# Design review: a nanobody against a phage ABA sandwich domain-containing protein

The starting design is a 124-residue nanobody that lays its CDR3 along a strand of the target, a phage ABA sandwich domain-containing protein. Every structure and outcome here is predicted by a model, not measured in an experiment.

Target: MNDRELLELAARAAGMNIQRSRLDDPLHRDFLMNGEGVRNPGQCSFPWNPLTDDGDALRLAVTRGLVVTPDRENQRTLVSNSAGHEYCAIYWDQLGEMAATRLAITEAAAEIGKSMGGGE

Starting design: EVQLLESGGGEVQPGGSLRLSCAASGFTGSIILMSWYRQAPGKQREWVSTIYSDGSTRYAESVKGRFTISRDNAKNTLYLQMSSLRAEDTAVYYCATLEATPGPSGYPEYRSYWGQGTLVTVKP

Structure prediction before any mutation:
């Protein structure tokens, strides 16, 4: 699964309508989203990428009720839900603490999004 | 058993070129990304470049325009084409991967694997 597919699934889990930026322009690989309360296409788009933006990752985790456990003893981040279902664990030694955590949140949300859209 | 084997290091004059290779084997899960890191004597290991499973690439600012990362998916081999080499590029270069495999509890664990390194020396 590539990053674009990962982000699309995570956005589905968050209940977002994602518009792609420009498909043939590598500088615009971030997903754009319409703002709440304003529905003019192309005017209220905001960049959204929980793989690279701390705030987007935090809002994603909050929206889906994810439990984020920075395990400093094992140098990894575990992401689960409040019922104790564990989605993934990502070790920090290559990407660092923050990038690994953003990836873990996004991967967990994508798994949720996959289960929402499996019928299409 | 996961194995990463780097090759292609050596001595080169400033302005010269080298191509590093990293042969990856023994993976049972999905390789999410592959990276090059380097460590000069007495310095901390530093990130050089990453290629993701979708083919997108990232580079450290110090190597942009001079180094090109690539991957042969059929051979599971990572490459680093280095050009316009400078004395400050002298280091041991390491291949690294991030692999997602099911853990004992049933959830994926994302673990890094590291090669032993290959020495690149750019003569002063």

Numbering runs sequentially along each chain, without an antibody scheme. Binder P108 and Y110 pair backbone to backbone with target A89, and Y110 also with target Y91. Just beyond that strand, target Q94 sits among binder S35, Y37, A96, T97, S112 and W114. CDR2 reaches the target's N-terminus.

## 1. P108H

Binder P108, in CDR3, makes a backbone hydrogen bond with target A89. When P108H is introduced, predicted binding improves, and this variant becomes the parent. H108 pairs with both target Y87 and A89, probably because histidine supplies the backbone NH that proline lacks. The gain comes even though binder Y107 leaves target L78 and binder E109 loses its salt bridge to target R76.

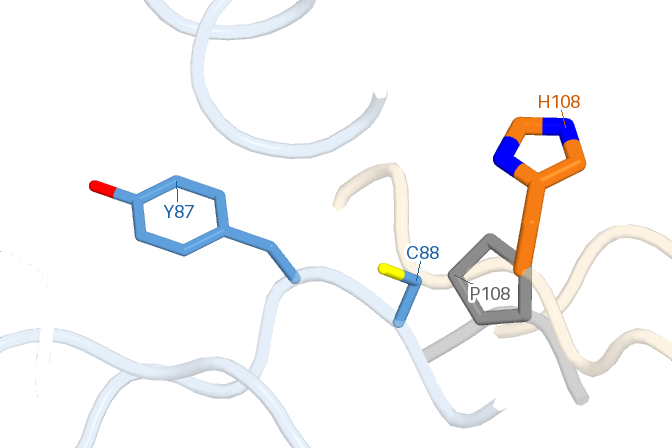
P108H is shown with the old side chain gray, the new one orange, and target Y87 and C88 blue. Dashes in these pictures mark polar contacts in a single prediction; the description keeps to bonds found in a majority of the models.

## 2. S112N

In the parent, CDR3 residue S112 hydrogen-bonds to target Q94. The model reports greatly impaired binding for S112N. No reliable pose emerges, and asparagine may be too large for this spot.

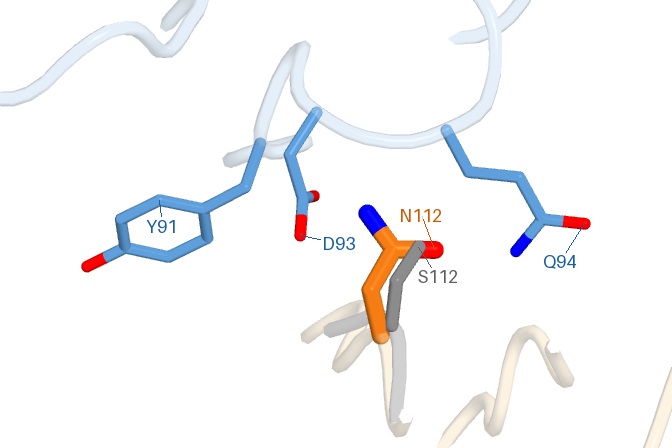
S112N is overlaid on the parent's pose near target Y91, D93 and Q94.

## 3. D54S/Y110N

Binder D54, in CDR2, has no consistent contact in the parent. Y110 rests against target C88, I90 and E107, hydrogen-bonding to the last. A large impairment is probable with D54S/Y110N. Placement becomes uncertain, plausibly through loss of the ring, though the mutations are not separated.

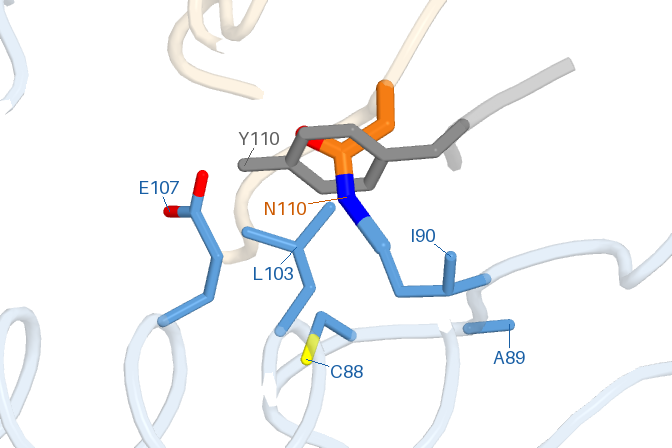
Y110N appears with target C88, I90 and E107.

## 4. S112L

Leucine replaces the binder serine that bonds to target Q94. When S112L enters the parent, predicted binding declines sharply. The model settles on no pose, and a bulky nonpolar group likely suits this polar site poorly.

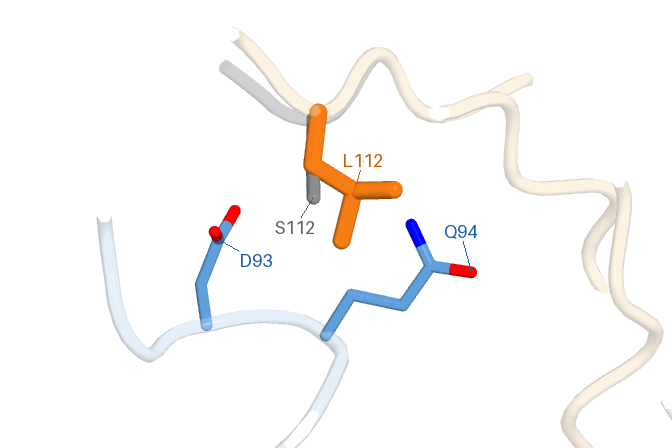
S112L is laid onto the parent's pose beside target D93 and Q94.

## 5. R58S/Y110R

Binder R58, in CDR2, grazes target H28, while Y110 covers target C88, I90 and E107. For R58S/Y110R, the model gives much weaker binding. The complex is poorly defined. Arginine could in principle pair with target E107 but may be a poor substitute for a ring, and R58S may also contribute.

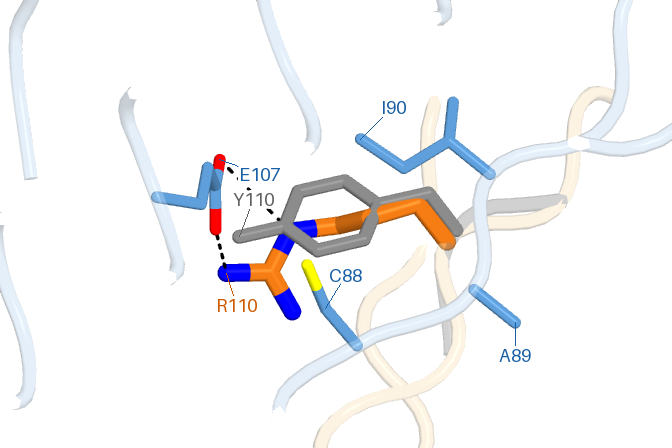
Y110R is drawn with target C88, A89, I90 and E107.

## 6. R58E/S112N

These mutations reverse a binder charge near target H28 and replace the serine bonded to target Q94. Their expected effect is a severe impairment, with no dependable pose. S112N does this alone, so the effect of R58E cannot be read.

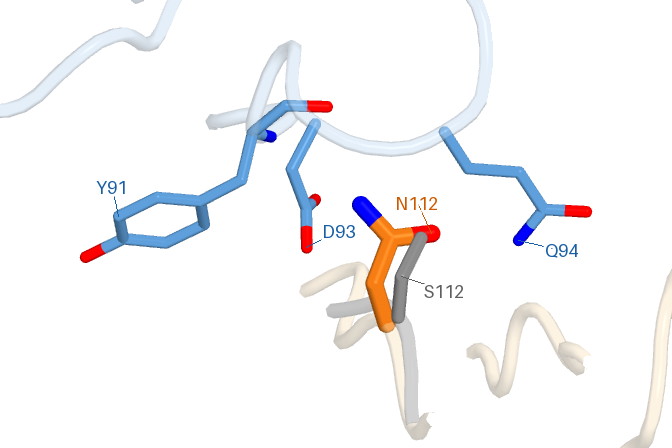
S112N is superimposed on the parent's pose by target Y91, D93 and Q94.

## 7. D54T/S112T

Binder D54 lacks a steady partner, whereas S112 bonds to target Q94. When both become threonine, modelled binding falls steeply. The pose is unresolved. Threonine keeps the hydroxyl at 112, so its extra methyl may crowd the site, although D54T could be responsible.

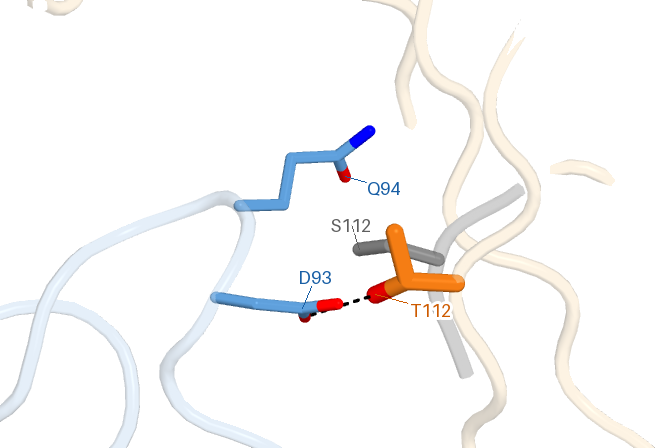
S112T appears beside target D93 and Q94.

## 8. Y52W/A96T

Binder Y52, in CDR2, brushes target D3, and A96, at the base of CDR3, lies against target Q94. The model returns heavily impaired binding for Y52W/A96T. It offers no trustworthy arrangement, and either enlargement might cause crowding.

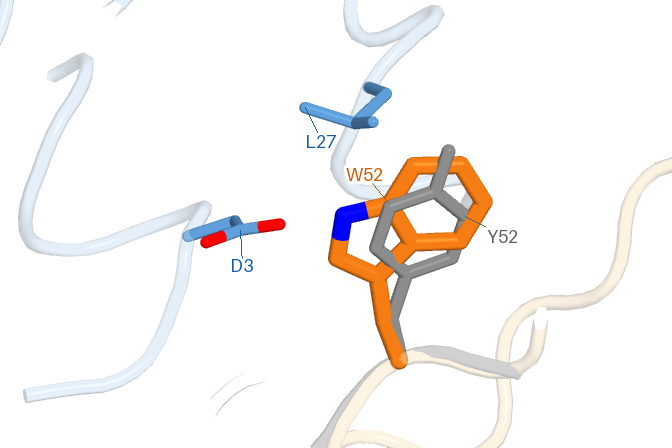
Y52W is overlaid on the parent's pose near target D3 and L27.

## 9. S35L

Binder S35, in CDR1, hydrogen-bonds to target Q94. S35L is a probable major impairment, leaving the nanobody without a clear placement. Leucine's side chain cannot make that bond and likely takes up room the glutamine needs.

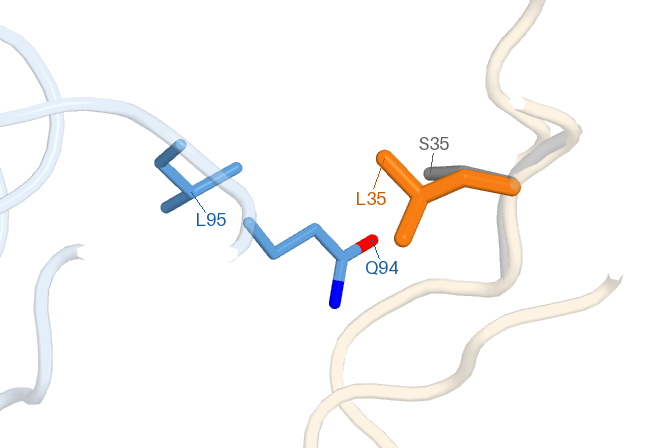
S35L is laid onto the parent's pose with target Q94 and L95.

## 10. D54I

Binder D54 lies near the target's N-terminus without a persistent contact. When D54I is introduced, predicted binding drops greatly. I54 does pack against target D3 and R4, so contact alone does not explain the result. A hydrophobic group may be unfavorable beside these charged residues.

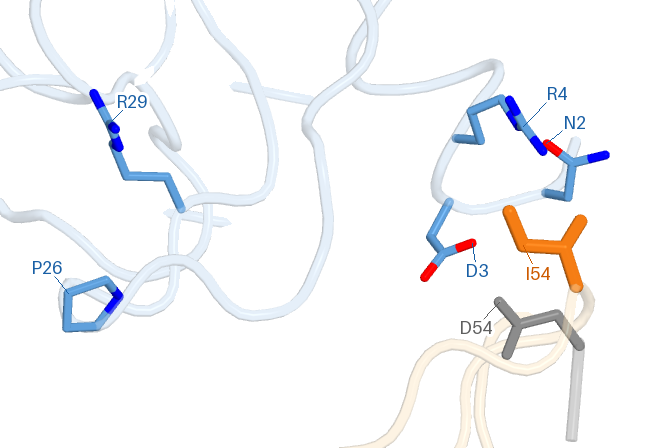
D54I is shown with target N2, D3, R4, P26 and R29.

## 11. Y52P/S112K

Binder Y52 lightly contacts target D3, and S112 bonds to target Q94. The computed result for Y52P/S112K is far poorer binding, with an uncertain pose. Lysine may be too long despite the nearby acid, target D93, and proline may distort CDR2.

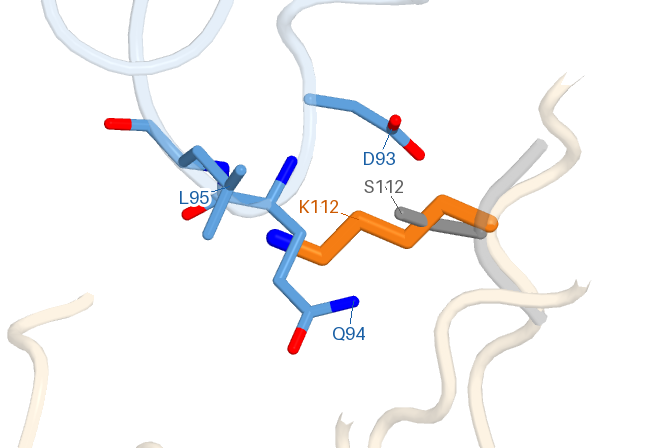
S112K is superimposed on the parent's pose near target D93, Q94 and L95.

## 12. G106H/E109W

In CDR3, G106 just reaches target Y87, and E109 leans on target Y91. G106H/E109W is expected to impair binding severely. No convincing complex results, and the added bulk at either position could disturb strand pairing.

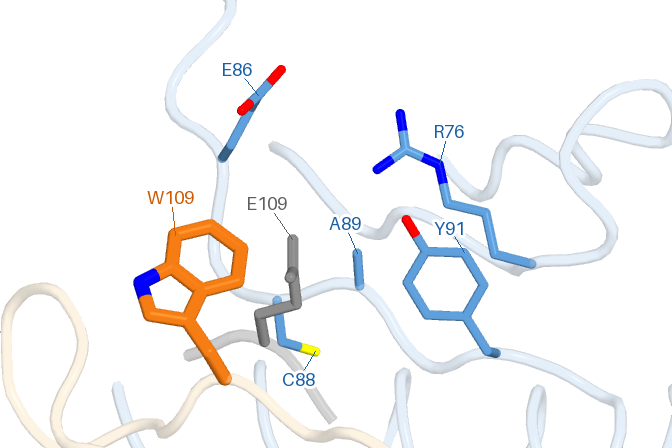
E109W is overlaid on the parent's pose with target R76, A89 and Y91.

## 13. R111T

Binder R111, in CDR3, both lies against and hydrogen-bonds to target Y91. When R111T is made in the parent, predicted binding declines steeply. The binding mode is unclear, but threonine is probably too short to keep those contacts.

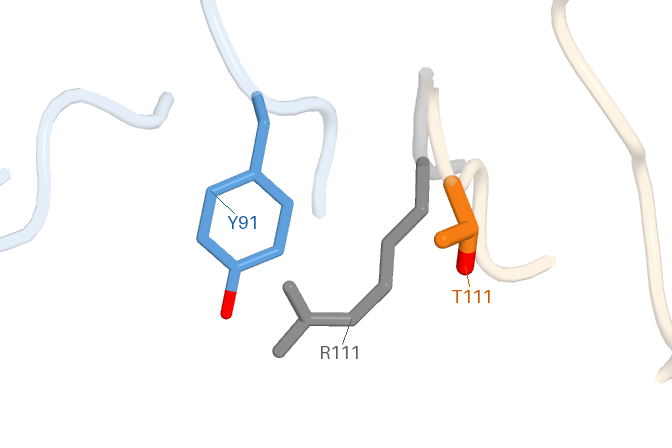
R111T is laid onto the parent's pose beside target Y91.

## 14. R58S/A96H

Binder R58 skims target H28, and A96 sits against target Q94. The model predicts greatly weakened binding for R58S/A96H and cannot place the nanobody reliably. Histidine plausibly crowds Q94, but neither mutation is tested alone.

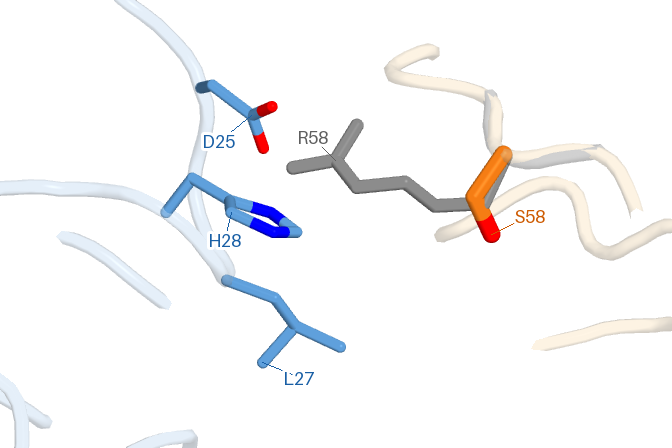
R58S is superimposed on the parent's pose near target D25, L27 and H28.

## 15. H108Y

Binder H108 pairs through its backbone with target Y87 and A89. For H108Y, a large impairment is probable. Y108 keeps that pairing, while binder E109 loses its packing against target Y91. A backbone NH is apparently not enough, and the contacts say little about why histidine fares so much better.

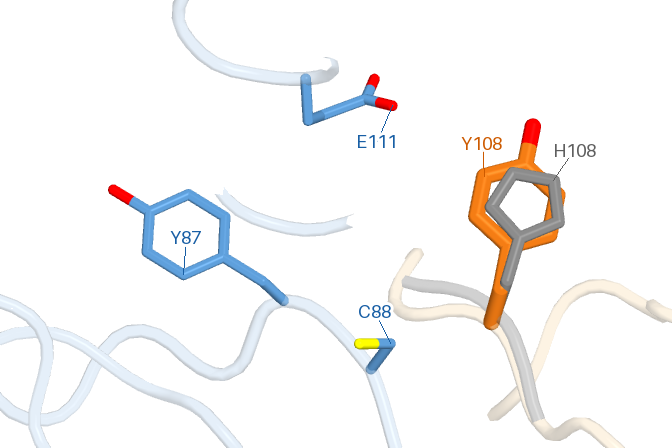
H108Y appears with target Y87, C88 and E111.

## 16. G106Y

Binder G106 makes only glancing contact with target Y87. When G106Y is introduced, computed binding falls sharply. Y106 gains packing against target H85 and E111, and binder E109 gains a hydrogen bond to target Y91. These additions do not explain the loss; the loop may need glycine's backbone freedom.

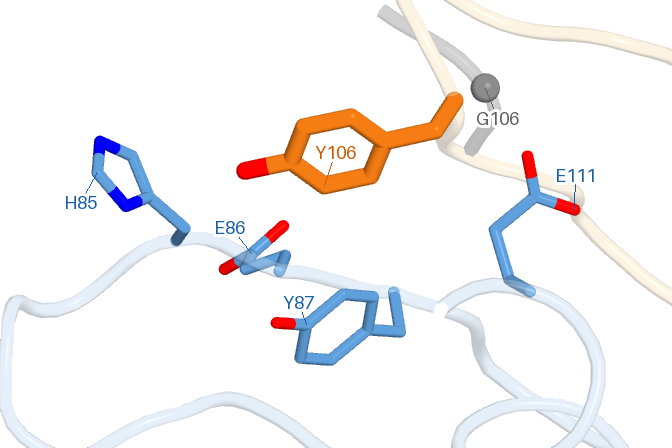
G106Y is drawn with target H85, E86, Y87 and E111.

## 17. Y107R/H108Y

In CDR3, Y107 lies across target E86, C88 and A89, while H108 pairs with the same strand. The model reports much poorer binding for Y107R/H108Y, without a credible pose. H108Y is already very costly alone, so the share of Y107R is unknown.

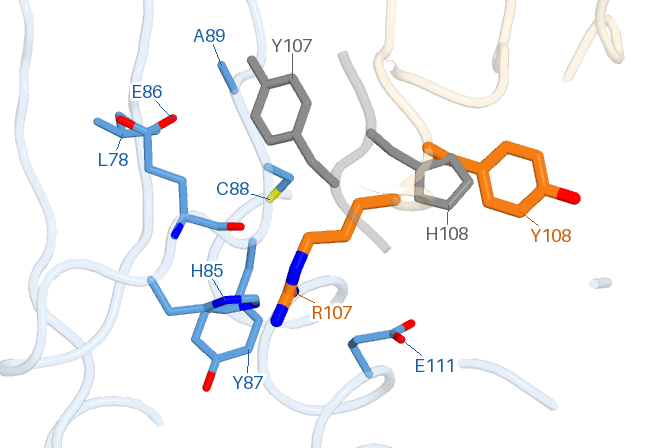
Y107R/H108Y is overlaid on the parent's pose along target H85 to A89.

## 18. S105N/Y110F

In CDR3, S105 grazes target H85, and Y110 packs against target C88, I90 and E107, with a hydrogen bond to E107. S105N/Y110F is a probable improvement in modelled binding and is carried forward. N105 remains marginal, while F110 keeps the packing and backbone pairing without the E107 bond. The ring therefore seems to matter more than the hydroxyl, although neither mutation can be credited alone.

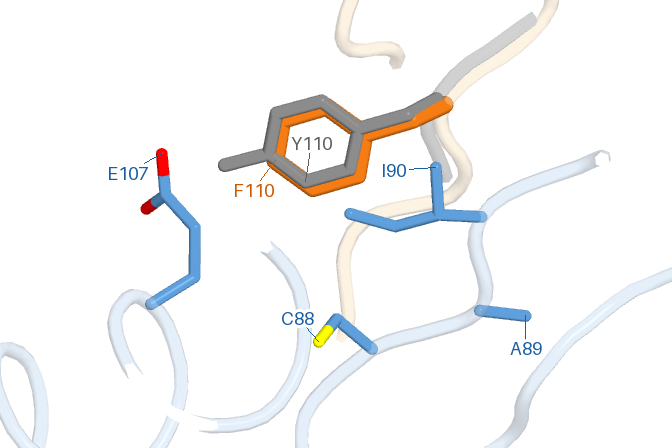
Y110F is shown with target C88, A89, I90 and E107.

## The resulting design

The best design carries S105N/P108H/Y110F. It is predicted to bind far better than the start, with moderate confidence in its interface.

Final design: EVQLLESGGGEVQPGGSLRLSCAASGFTGSIILMSWYRQAPGKQREWVSTIYSDGSTRYAESVKGRFTISRDNAKNTLYLQMSSLRAEDTAVYYCATLEATPGPNGYHEFRSYWGQGTLVTVKP

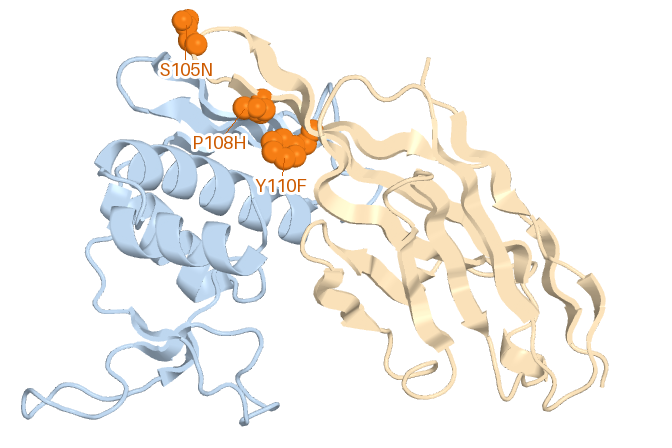
The final complex shows the target pale blue, the binder pale orange, and side chains changed from the start as orange spheres.

## What this target wants

The predictions favor a CDR3 that pairs with the backbone of target Y87, A89 and Y91 through binder positions 108 and 110. Histidine is preferred over proline or tyrosine at 108. At 110, an aromatic ring over target C88 and I90 appears to suit, with no hydroxyl required. Arginine at 111 is favored against target Y91, and binder Y107 and E109 add packing along the strand.

The predictions also favor preserving the site around target Q94: small polar serines at binder 35 and 112, alanine at 96, the backbone of T97, and the aromatic Y37 and W114, although the last three are never varied. They argue against larger side chains at 35 or 112, isoleucine at 54, and bulky replacements for G106, even where these add contacts.